The target was a glycosyltransferase family 2 protein from a Candidatus Woesearchaeota archaeon.

Target sequence: MNKILIGVPTYPGQEYCLEEFMRHLKAINYDHFDVLFVVDKNEEKYQRKIQKMGFECARVSEEKSFRCANITYCRRLLRKKMLEENYDYLLFIDSDVMVQPDIIKKLIQHKKTICSGIFMSTFPLPDGRKVVAPVLYDFAPGGKLRLMQKKEILDDSLKKVAVCGFGCCLLRRDVLEKVDFRWYEQSKSGEDVAFCHDAAQIGFEAFVDCSVRTWHLSYPPGDSRNEKFKIV

Starting minibinder sequence: MSFLDFAKKFFMSEKELKKLQKKISKLGKKYKPKLTGKDKEQVIEMHAAFAAYVNLDDEEIDEMVKNFNIEELKKKFPEYFK

Predicted starting complex, target first:
């Protein structure tokens, strides 16, 4: 029987969809899993709100002035927790990513060290528009990365990828024993790229199960602007 | 590293960068003929980096070059327009 920790980094800017997210968490159909929310150092009020809603919530002890570092601290806390309490898997789900009931069954069956579902996000352009794409990067010539397009992930397959984002990602204990989370300081970004790179350097590969589709709610539930983040 | 350095490091080869910059420079002559000098060079570099990072197709690149506003770009990314 696999012992699974669902780890949820969150912050007050995501409160608009927190109830809907928790409804989806409670609907997950799997025998046993624990849930731990993690908030930033100074978010005691938000922590207490989550606790009043019936969920365990921890706070990180470190902070910086930018989001990538603070989410990395949350992921480090979750890694330590799953290792210390002998979990077999850590499932990252961002609190604005709505999951389906079969998410754990689908991801865990592959027995992969890094196995992601799909969530759509925005990528800004210099002209002020935003591109909507899956947070998945494929291999490209010369050891480079290529952002995957929506059309590449519609076939329900299991694919090897170079990098997956952590908005919906199952990590096995063995990779977490050897690889920690970090960011690239000069760009103040890239904690997913850094982890997947470090894991690959010691032989751990990342996969996406294209049948595991989520709905990333960048706006309150029911807002029509969320429709662009649906996969099918 | 800055976003441009991050994008160059992980998302484009030298050959791909040169190809994108040529395409973007040609579009810039068509849509923004008054943009010259260092500002023009920085815009071309930024557009190439974004195009590579988000894997834009030719129509999306055309739209980006046609519609960008240099003053908005300088406001959003001031460190690239010193």
């Amino acid at each position: 029987m696999n012992k699974i920790l669902i780890g949820v980094p969150t912050y007050p800017g995501q409160e608009y969809c927190l109830e809907e997210f928790m409804r989806h968490l409670k609907a997950i159909n799997y025998d046993h899993f624990d849930v731990l929310f993690v908030v930033d150092k100074n978010e005691e009020k938000y922590q207490r709100k989550i606790q009043k809603m019936g969920f365990e919530c921890a706070r990180v002890s470190e902070e910086k002035s930018f989001r990538c570092a603070n989410i990395t601290y949350c992921r480090r806390l979750l890694r330590k927790k799953m290792l210390e309490e002998n979990y077999d898997y850590l499932l990252f789900i961002d609190s604005d990513v709505m999951v389906q009931p079969d998410i754990i069954k689908k991801l865990i069956q592959h027995k992969k060290t890094i196995c992601s579902g799909i969530f759509m996000s925005t990528f800004p352009l210099p002209d002020g528009r935003k591109v909507v794409a899956p947070v998945l990067y494929d291999f490209a010539p010369g050891g480079k990365l290529r952002l995957m397009q929506k059309k590449e992930i519609l076939d329900d397959s299991l694919k090897k990828v170079a990098v997956c984002g952590f908005g919906c990602c199952l990590l096995r204990r063995d990779v977490l024993e050897k690889v920690d989370f970090r960011w690239y300081e000069q760009s103040k970004s890239g904690e997913d790229v850094a982890f997947c790179h470090d894991a690959a350097q010691i032989g751990f590969e990342a996969f996406v199960d294209c049948s595991v589709r989520t709905w990333h709610l960048s706006y309150p539930p029911g807002d029509s602007r969320n429709e662009k983040f649906k996969i099918v | 590293m800055s976003f441009l350095d991050f994008a160059k490091k992980f998302f484009m080869s030298e050959k791909e960068l040169k190809k994108l910059q040529k395409k973007i420079s040609k579009l810039g002559k068509k849509y923004k003929p008054k943009l010259t000098g260092k500002d023009k060079e920085q815009v071309i570099e930024m557009h190439a980096a974004f195009a590579a990072y988000v894997n834009l197709d030719d129509e999306e690149i055309d739209e980006m070059v046609k519609n960008f506003n240099i003053e908005e770009l300088k406001k959003k990314f001031p460190e690239y327009f010193k």

All structures and binding effects described here were computed, not measured, and however plausible, they remain predictions.

Design 1 introduced p.Phe10Met and p.Phe50Pro into the starting binder, the first reference, and predicted affinity was far lower. The model could not place the variant reliably. Binder Phe10, in helix 1, had rested against target Tyr184 and Val193 and formed a backbone hydrogen bond with Leu145. Binder Phe50, in helix 3, had covered target Pro124 and Pro126. Losing either ring could have mattered, and proline may also have disrupted the helix.

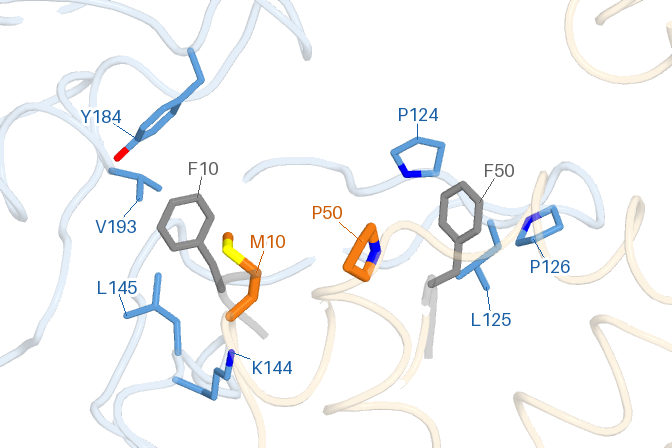
p.Phe10Met and p.Phe50Pro overlaid on the reference pose near target Pro124, Pro126, Tyr184 and Val193, with old side chains gray, new ones orange and target residues blue. In every panel, a dashed line is a polar contact in that particular model; only those that persist from model to model count as bonds in the text.

Design 2, with p.Phe6Pro and p.Phe50Leu, scored far below the reference in the prediction and had no dependable binding arrangement. Binder Phe6 had lain against target Tyr184, Ser187, Gly190 and Val193. Proline probably could not fill that space and may have distorted helix 1, while leucine offered the target's prolines no flat ring.

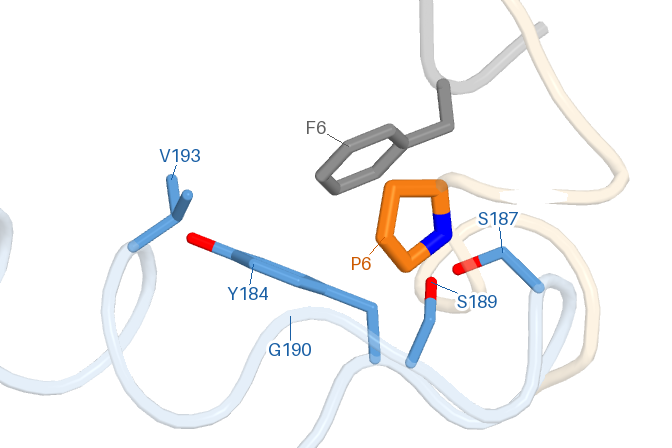
p.Phe6Pro overlaid on the reference pose beside target Tyr184, Ser187, Gly190 and Val193.

Design 3 combined p.Met12Ala, p.Ser13Thr and p.Asn67Ser and was predicted to bind far more weakly. Its position on the target was uncertain. The binder's loop residues Met12 and Ser13 had only grazed target Lys144, as had Asn67 in helix 4 with target Asp127. Such faint contacts did not explain the loss.

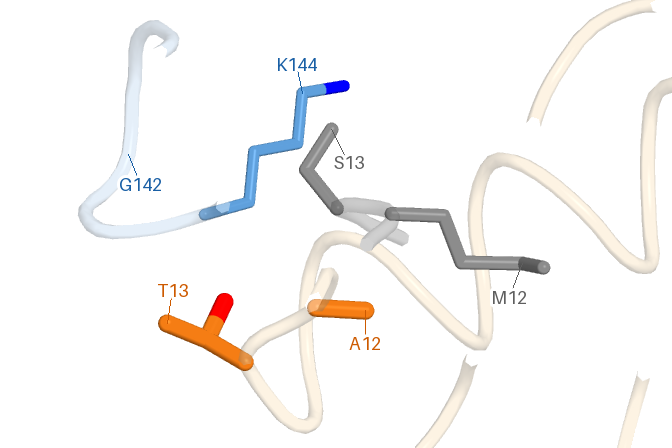
p.Met12Ala and p.Ser13Thr near target Gly142 and Lys144.

Design 4 carried p.Met1Gln and p.Asn55His and came out behind in the prediction. Binder position 1 made no lasting contact in either form. The binder's loop residue Asn55 had leaned on target Leu147 and hydrogen-bonded to its backbone, whereas histidine lay against Arg146 instead. Binder Phe6 also lost touch with target Val193. Asparagine's small amide seemed better suited to the exposed backbone.

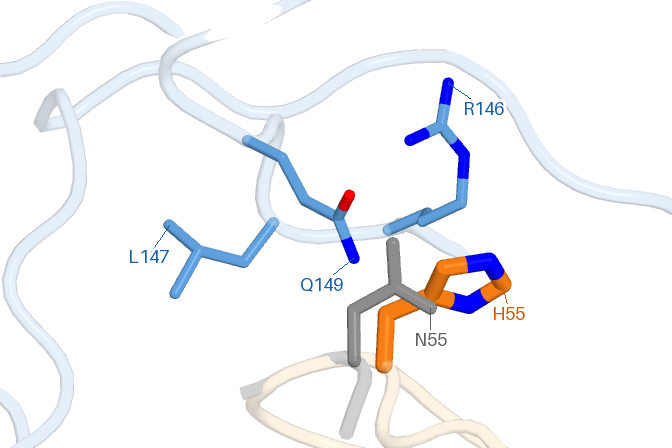
p.Asn55His beside target Arg146, Leu147 and Gln149.

In design 5, p.Phe11Tyr, p.Phe50Asp and p.Asn67Tyr were made together, and predicted affinity decreased sharply. No trustworthy complex emerged. Binder Phe11, in helix 1, had nestled against target Tyr137 and Leu145, where an added hydroxyl might not have fitted. Aspartate at binder position 50 would have set a charge against nonpolar prolines, a plausible cost that could not be separated from the other mutations.

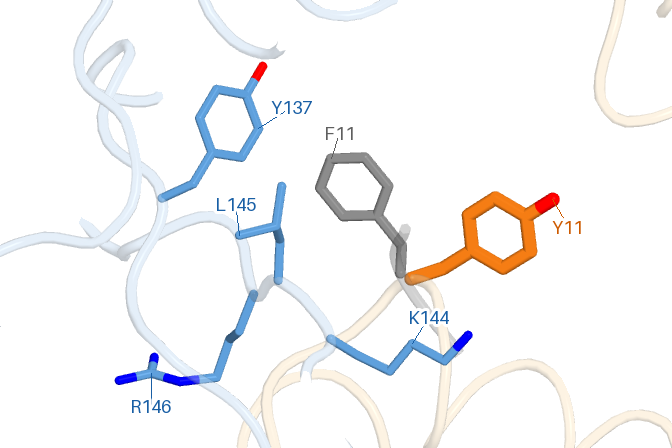
p.Phe11Tyr overlaid on the reference pose near target Tyr137 and Leu145.

With p.His47Leu, p.Val54Phe and p.Asn55Gly, design 6 fell far behind in the prediction. In binder helix 3, Leu47 retained histidine's contact with target Pro126, and Phe54 still met target Phe123 and Leu125 but exchanged Val131 for Leu147. Binder Gly55 lost the hydrogen bond and contact with Leu147, and binder Leu56 left target Leu125. The bulkier ring and flexible glycine may have unsettled the end of the helix.

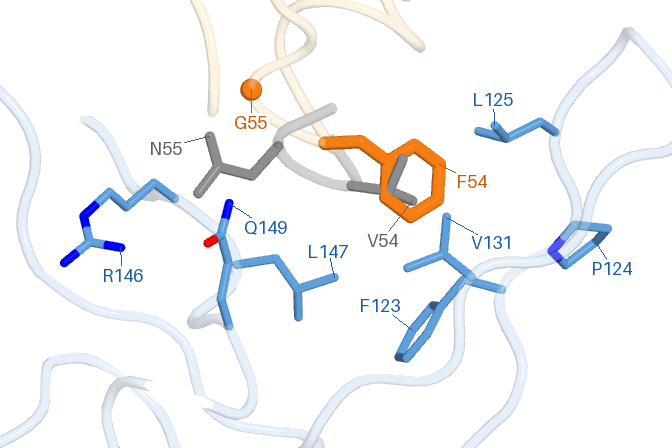
p.Val54Phe and p.Asn55Gly among target Phe123, Leu125, Val131 and Leu147.

Design 7 paired p.Phe10Val with p.Met12Gln and scored far below the reference in predicted affinity, with its placement unresolved. Valine, short and less favorable in helices, probably could not reproduce binder Phe10's contacts with target Tyr184 and Val193. However, the loss of binder Met12 near target Lys144 could also have contributed.

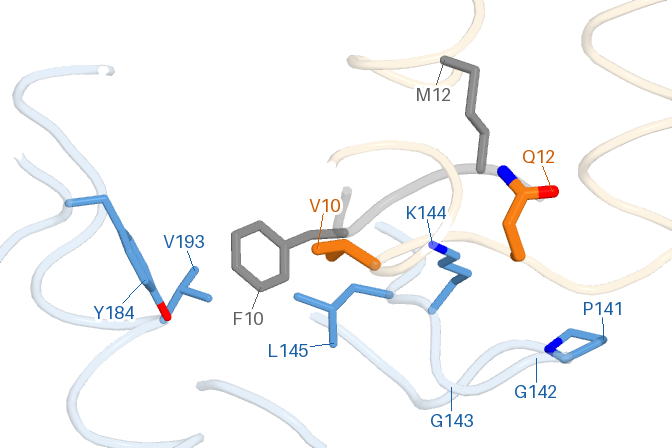
p.Phe10Val and p.Met12Gln overlaid on the reference pose near target Lys144, Leu145, Tyr184 and Val193.

Design 8 contained p.Met1Asn and p.Glu63Gln, and predicted affinity was essentially unchanged. Binder position 1 still had no persistent partner. In helix 4, binder Glu63 had lain against target Arg129, while glutamine only brushed Arg129 and Asp127. Binder Glu60 gained a backbone hydrogen bond to Arg129, perhaps compensating. A negative charge at position 63 appeared dispensable.

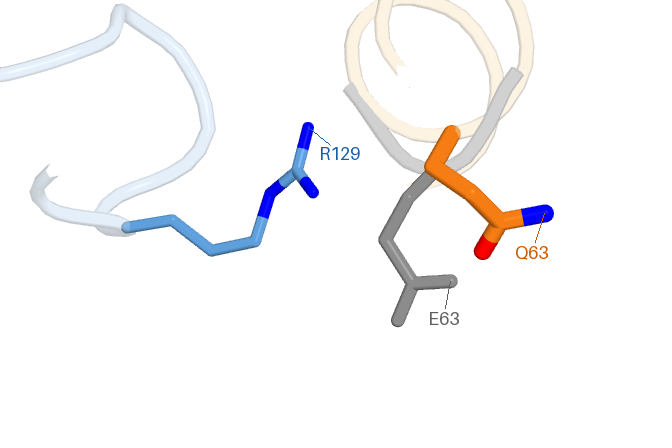
p.Glu63Gln beside target Arg129.

For design 9, bearing p.Phe11Leu, p.Met12Glu and p.Glu16Asp, predicted affinity was much lower. The model settled on no convincing arrangement. Leucine removed the binder's aromatic partner for target Tyr137 and Leu145, and Glu16 in binder helix 2 had made no regular target contact. Every replacement of binder Met12 so far had accompanied a large drop, so it may have mattered more than its light touch on target Lys144 suggested.

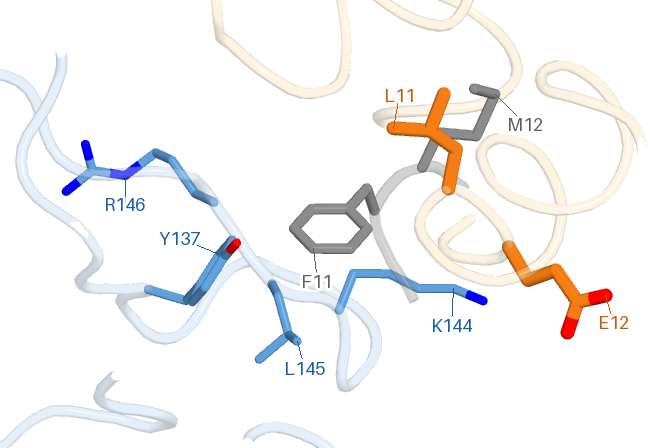
p.Phe11Leu and p.Met12Glu overlaid on the reference pose near target Tyr137, Lys144 and Leu145.

Design 10 brought together p.Ser2Ala and p.Asn55Gly and was predicted to bind more weakly. Binder Ser2 had skimmed target Gln186 and Ser187, and alanine settled against Ser187. Binder Val54 gained a backbone hydrogen bond to target Gln149, but Gly55 again gave up the interactions with target Leu147. As in designs 4 and 6, that loss was a likely contributor.

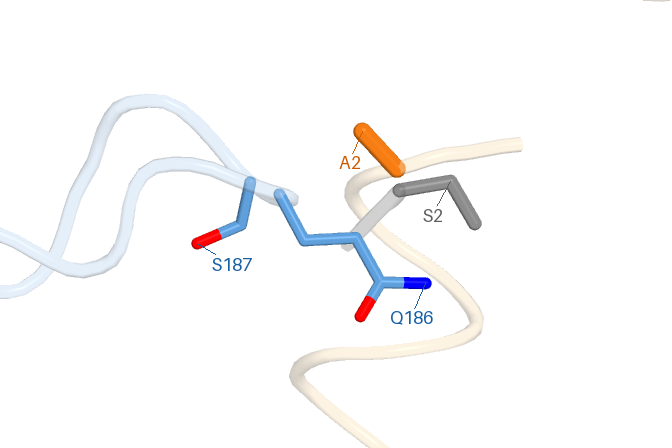
p.Ser2Ala near target Gln186 and Ser187.

Design 11 introduced p.Ser13Thr and p.Glu63Lys, and predicted affinity increased. Threonine's extra methyl group may have helped turn a glancing contact with target Lys144 into a fuller one. Binder Lys63 stayed against target Arg129 despite their like charges, and binder Glu60 formed a salt bridge with that arginine. Removing a neighboring negative charge may have freed Glu60 to pair. Neither mutation could be credited alone, and Thr13 had also appeared in design 3. Both were carried forward in the new reference.

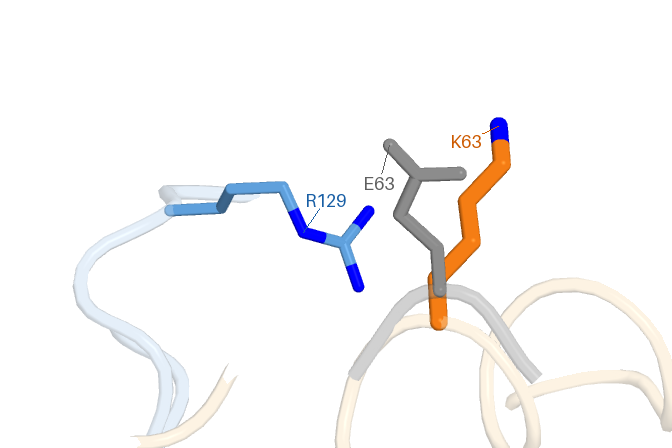
p.Glu63Lys beside target Arg129.

Design 12 added p.Ser2Gly, p.His47Phe and p.Phe77Tyr and came out ahead in the prediction. Binder Gly2, like serine, only skimmed target Gln186 and Ser187. Binder Phe47 kept the contact with target Pro126 using a less polar ring, and the binder's loop residue Tyr77 reached Pro126, which Phe77 had not consistently done. Aromatic faces stack well against proline, so a fuller enclosure plausibly helped, though no mutation was isolated. This design became the reference.

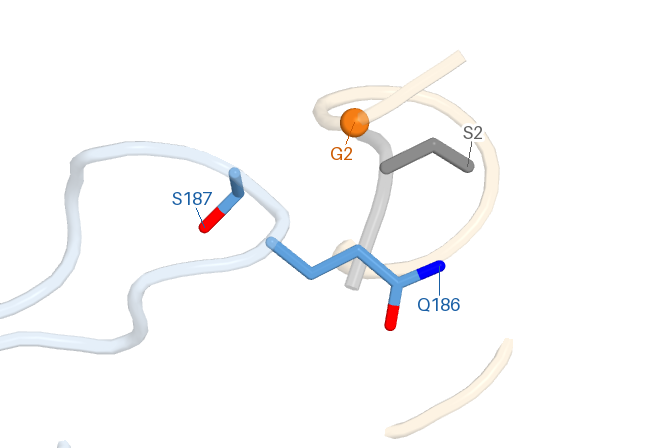
p.Ser2Gly near target Gln186 and Ser187.

Design 13, with p.Leu20His, p.Glu45Leu and p.Phe50His, scored below the reference in the prediction. Binder positions 20 and 45, in helices 2 and 3, made no sustained target contact before or after. Binder His50 held target Pro126 but lost Pro124. Elsewhere, binder Lys8 gained a backbone hydrogen bond to target Lys144, while binder Phe10 and Met46 gained contacts with target Leu145 and Pro126, respectively. These mixed changes did not clearly explain the decline.

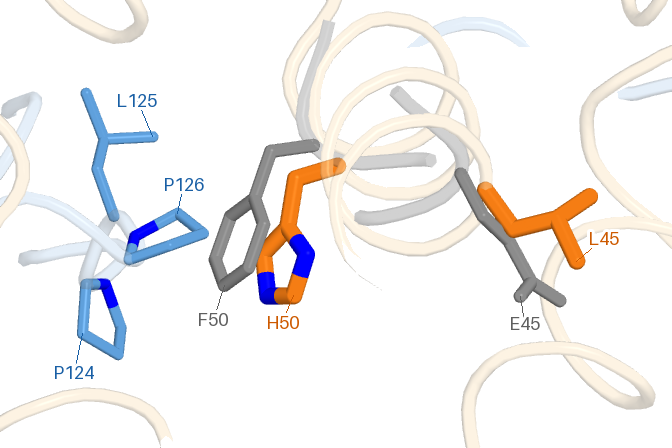
p.Phe50His and p.Glu45Leu with target Pro124, Leu125 and Pro126.

Design 14 combined p.Lys15Glu with p.Phe50His and came out about level in the prediction. The charge reversal in binder helix 2 involved no stable target contact. Binder His50 again kept only target Pro126, which binder Met46 also reached. Histidine's flat ring thus seemed tolerable, pointing to p.Leu20His or p.Glu45Leu in design 13, perhaps through effects on the binder's fold.

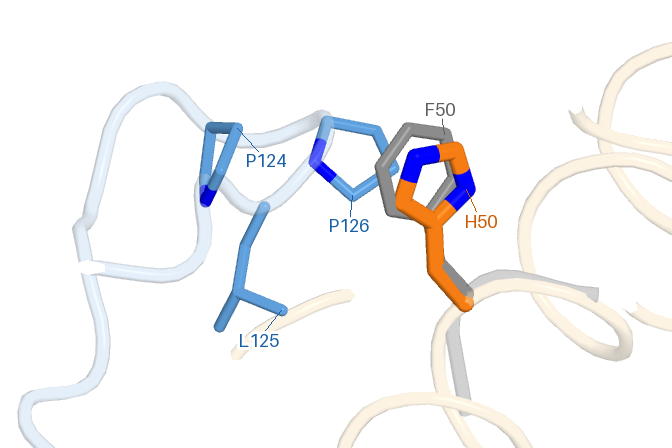
p.Phe50His beside target Pro124, Leu125 and Pro126.

Design 15 carried p.Lys9Glu, p.Phe50His and p.Ile70Leu, and predicted affinity stayed about the same. Binder Glu9 preserved the backbone hydrogen bond to target Lys144, which need not depend on side-chain charge. Position 70, in binder helix 5, remained without a regular target partner. Binder His50 and Met46 met target Pro126, and binder Tyr53 gained a hydrogen bond to target Tyr137, possibly offsetting the lost Pro124 contact.

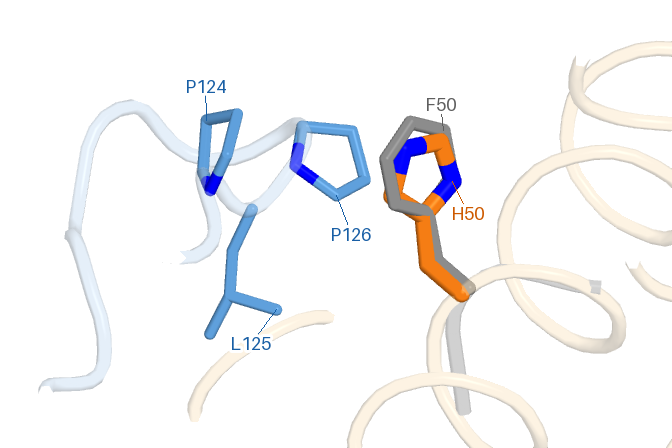
p.Phe50His near target Pro124, Leu125 and Pro126.

Design 12 was the best overall, differing from the start by p.Ser2Gly, p.Ser13Thr, p.His47Phe, p.Glu63Lys and p.Phe77Tyr. Its predicted affinity was far higher than the starting binder's, and its interface was modelled with confidence.

Final sequence: MGFLDFAKKFFMTEKELKKLQKKISKLGKKYKPKLTGKDKEQVIEMFAAFAAYVNLDDEEIDKMVKNFNIEELKKKYPEYFK

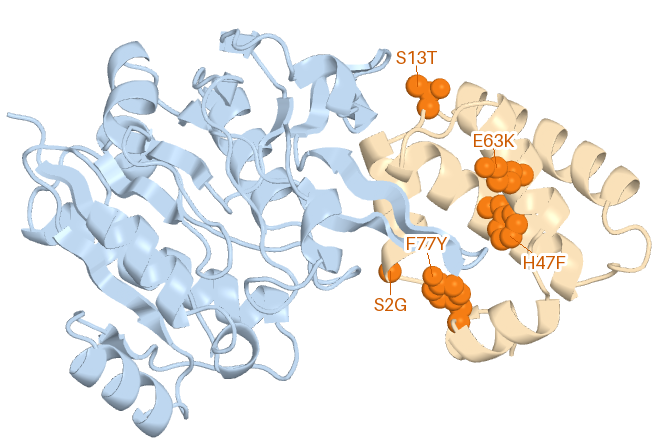
The final complex, with the target pale blue, the binder pale orange and side chains that differ from the start as orange spheres.

The predictions favored a binder that engaged two largely nonpolar regions. In one, binder Phe6 and Phe10 covered target Tyr184 and Val193, and Phe11 met target Tyr137 and Leu145, supported by backbone hydrogen bonds to Lys144 and Leu145. In the other, binder Phe47, Phe50, Met64, Leu73 and Tyr77 surrounded target Pro126, while Tyr53, Val54 and Leu56 covered the patch formed by target Phe123, Leu125 and Val131. Position 50 appeared to need a flat ring, either phenylalanine or histidine. At the edges, the predictions favored binder Asn55 for the target's Leu147 backbone, and Thr13 together with Lys63, with Glu60 available to target Arg129.

Although mutations were always made in groups, the predictions argued against replacing binder Phe6, Phe10, Phe11, Met12 or Asn55, putting proline in the contacting helices, placing a charge at position 50 and, more tentatively, enlarging Val54.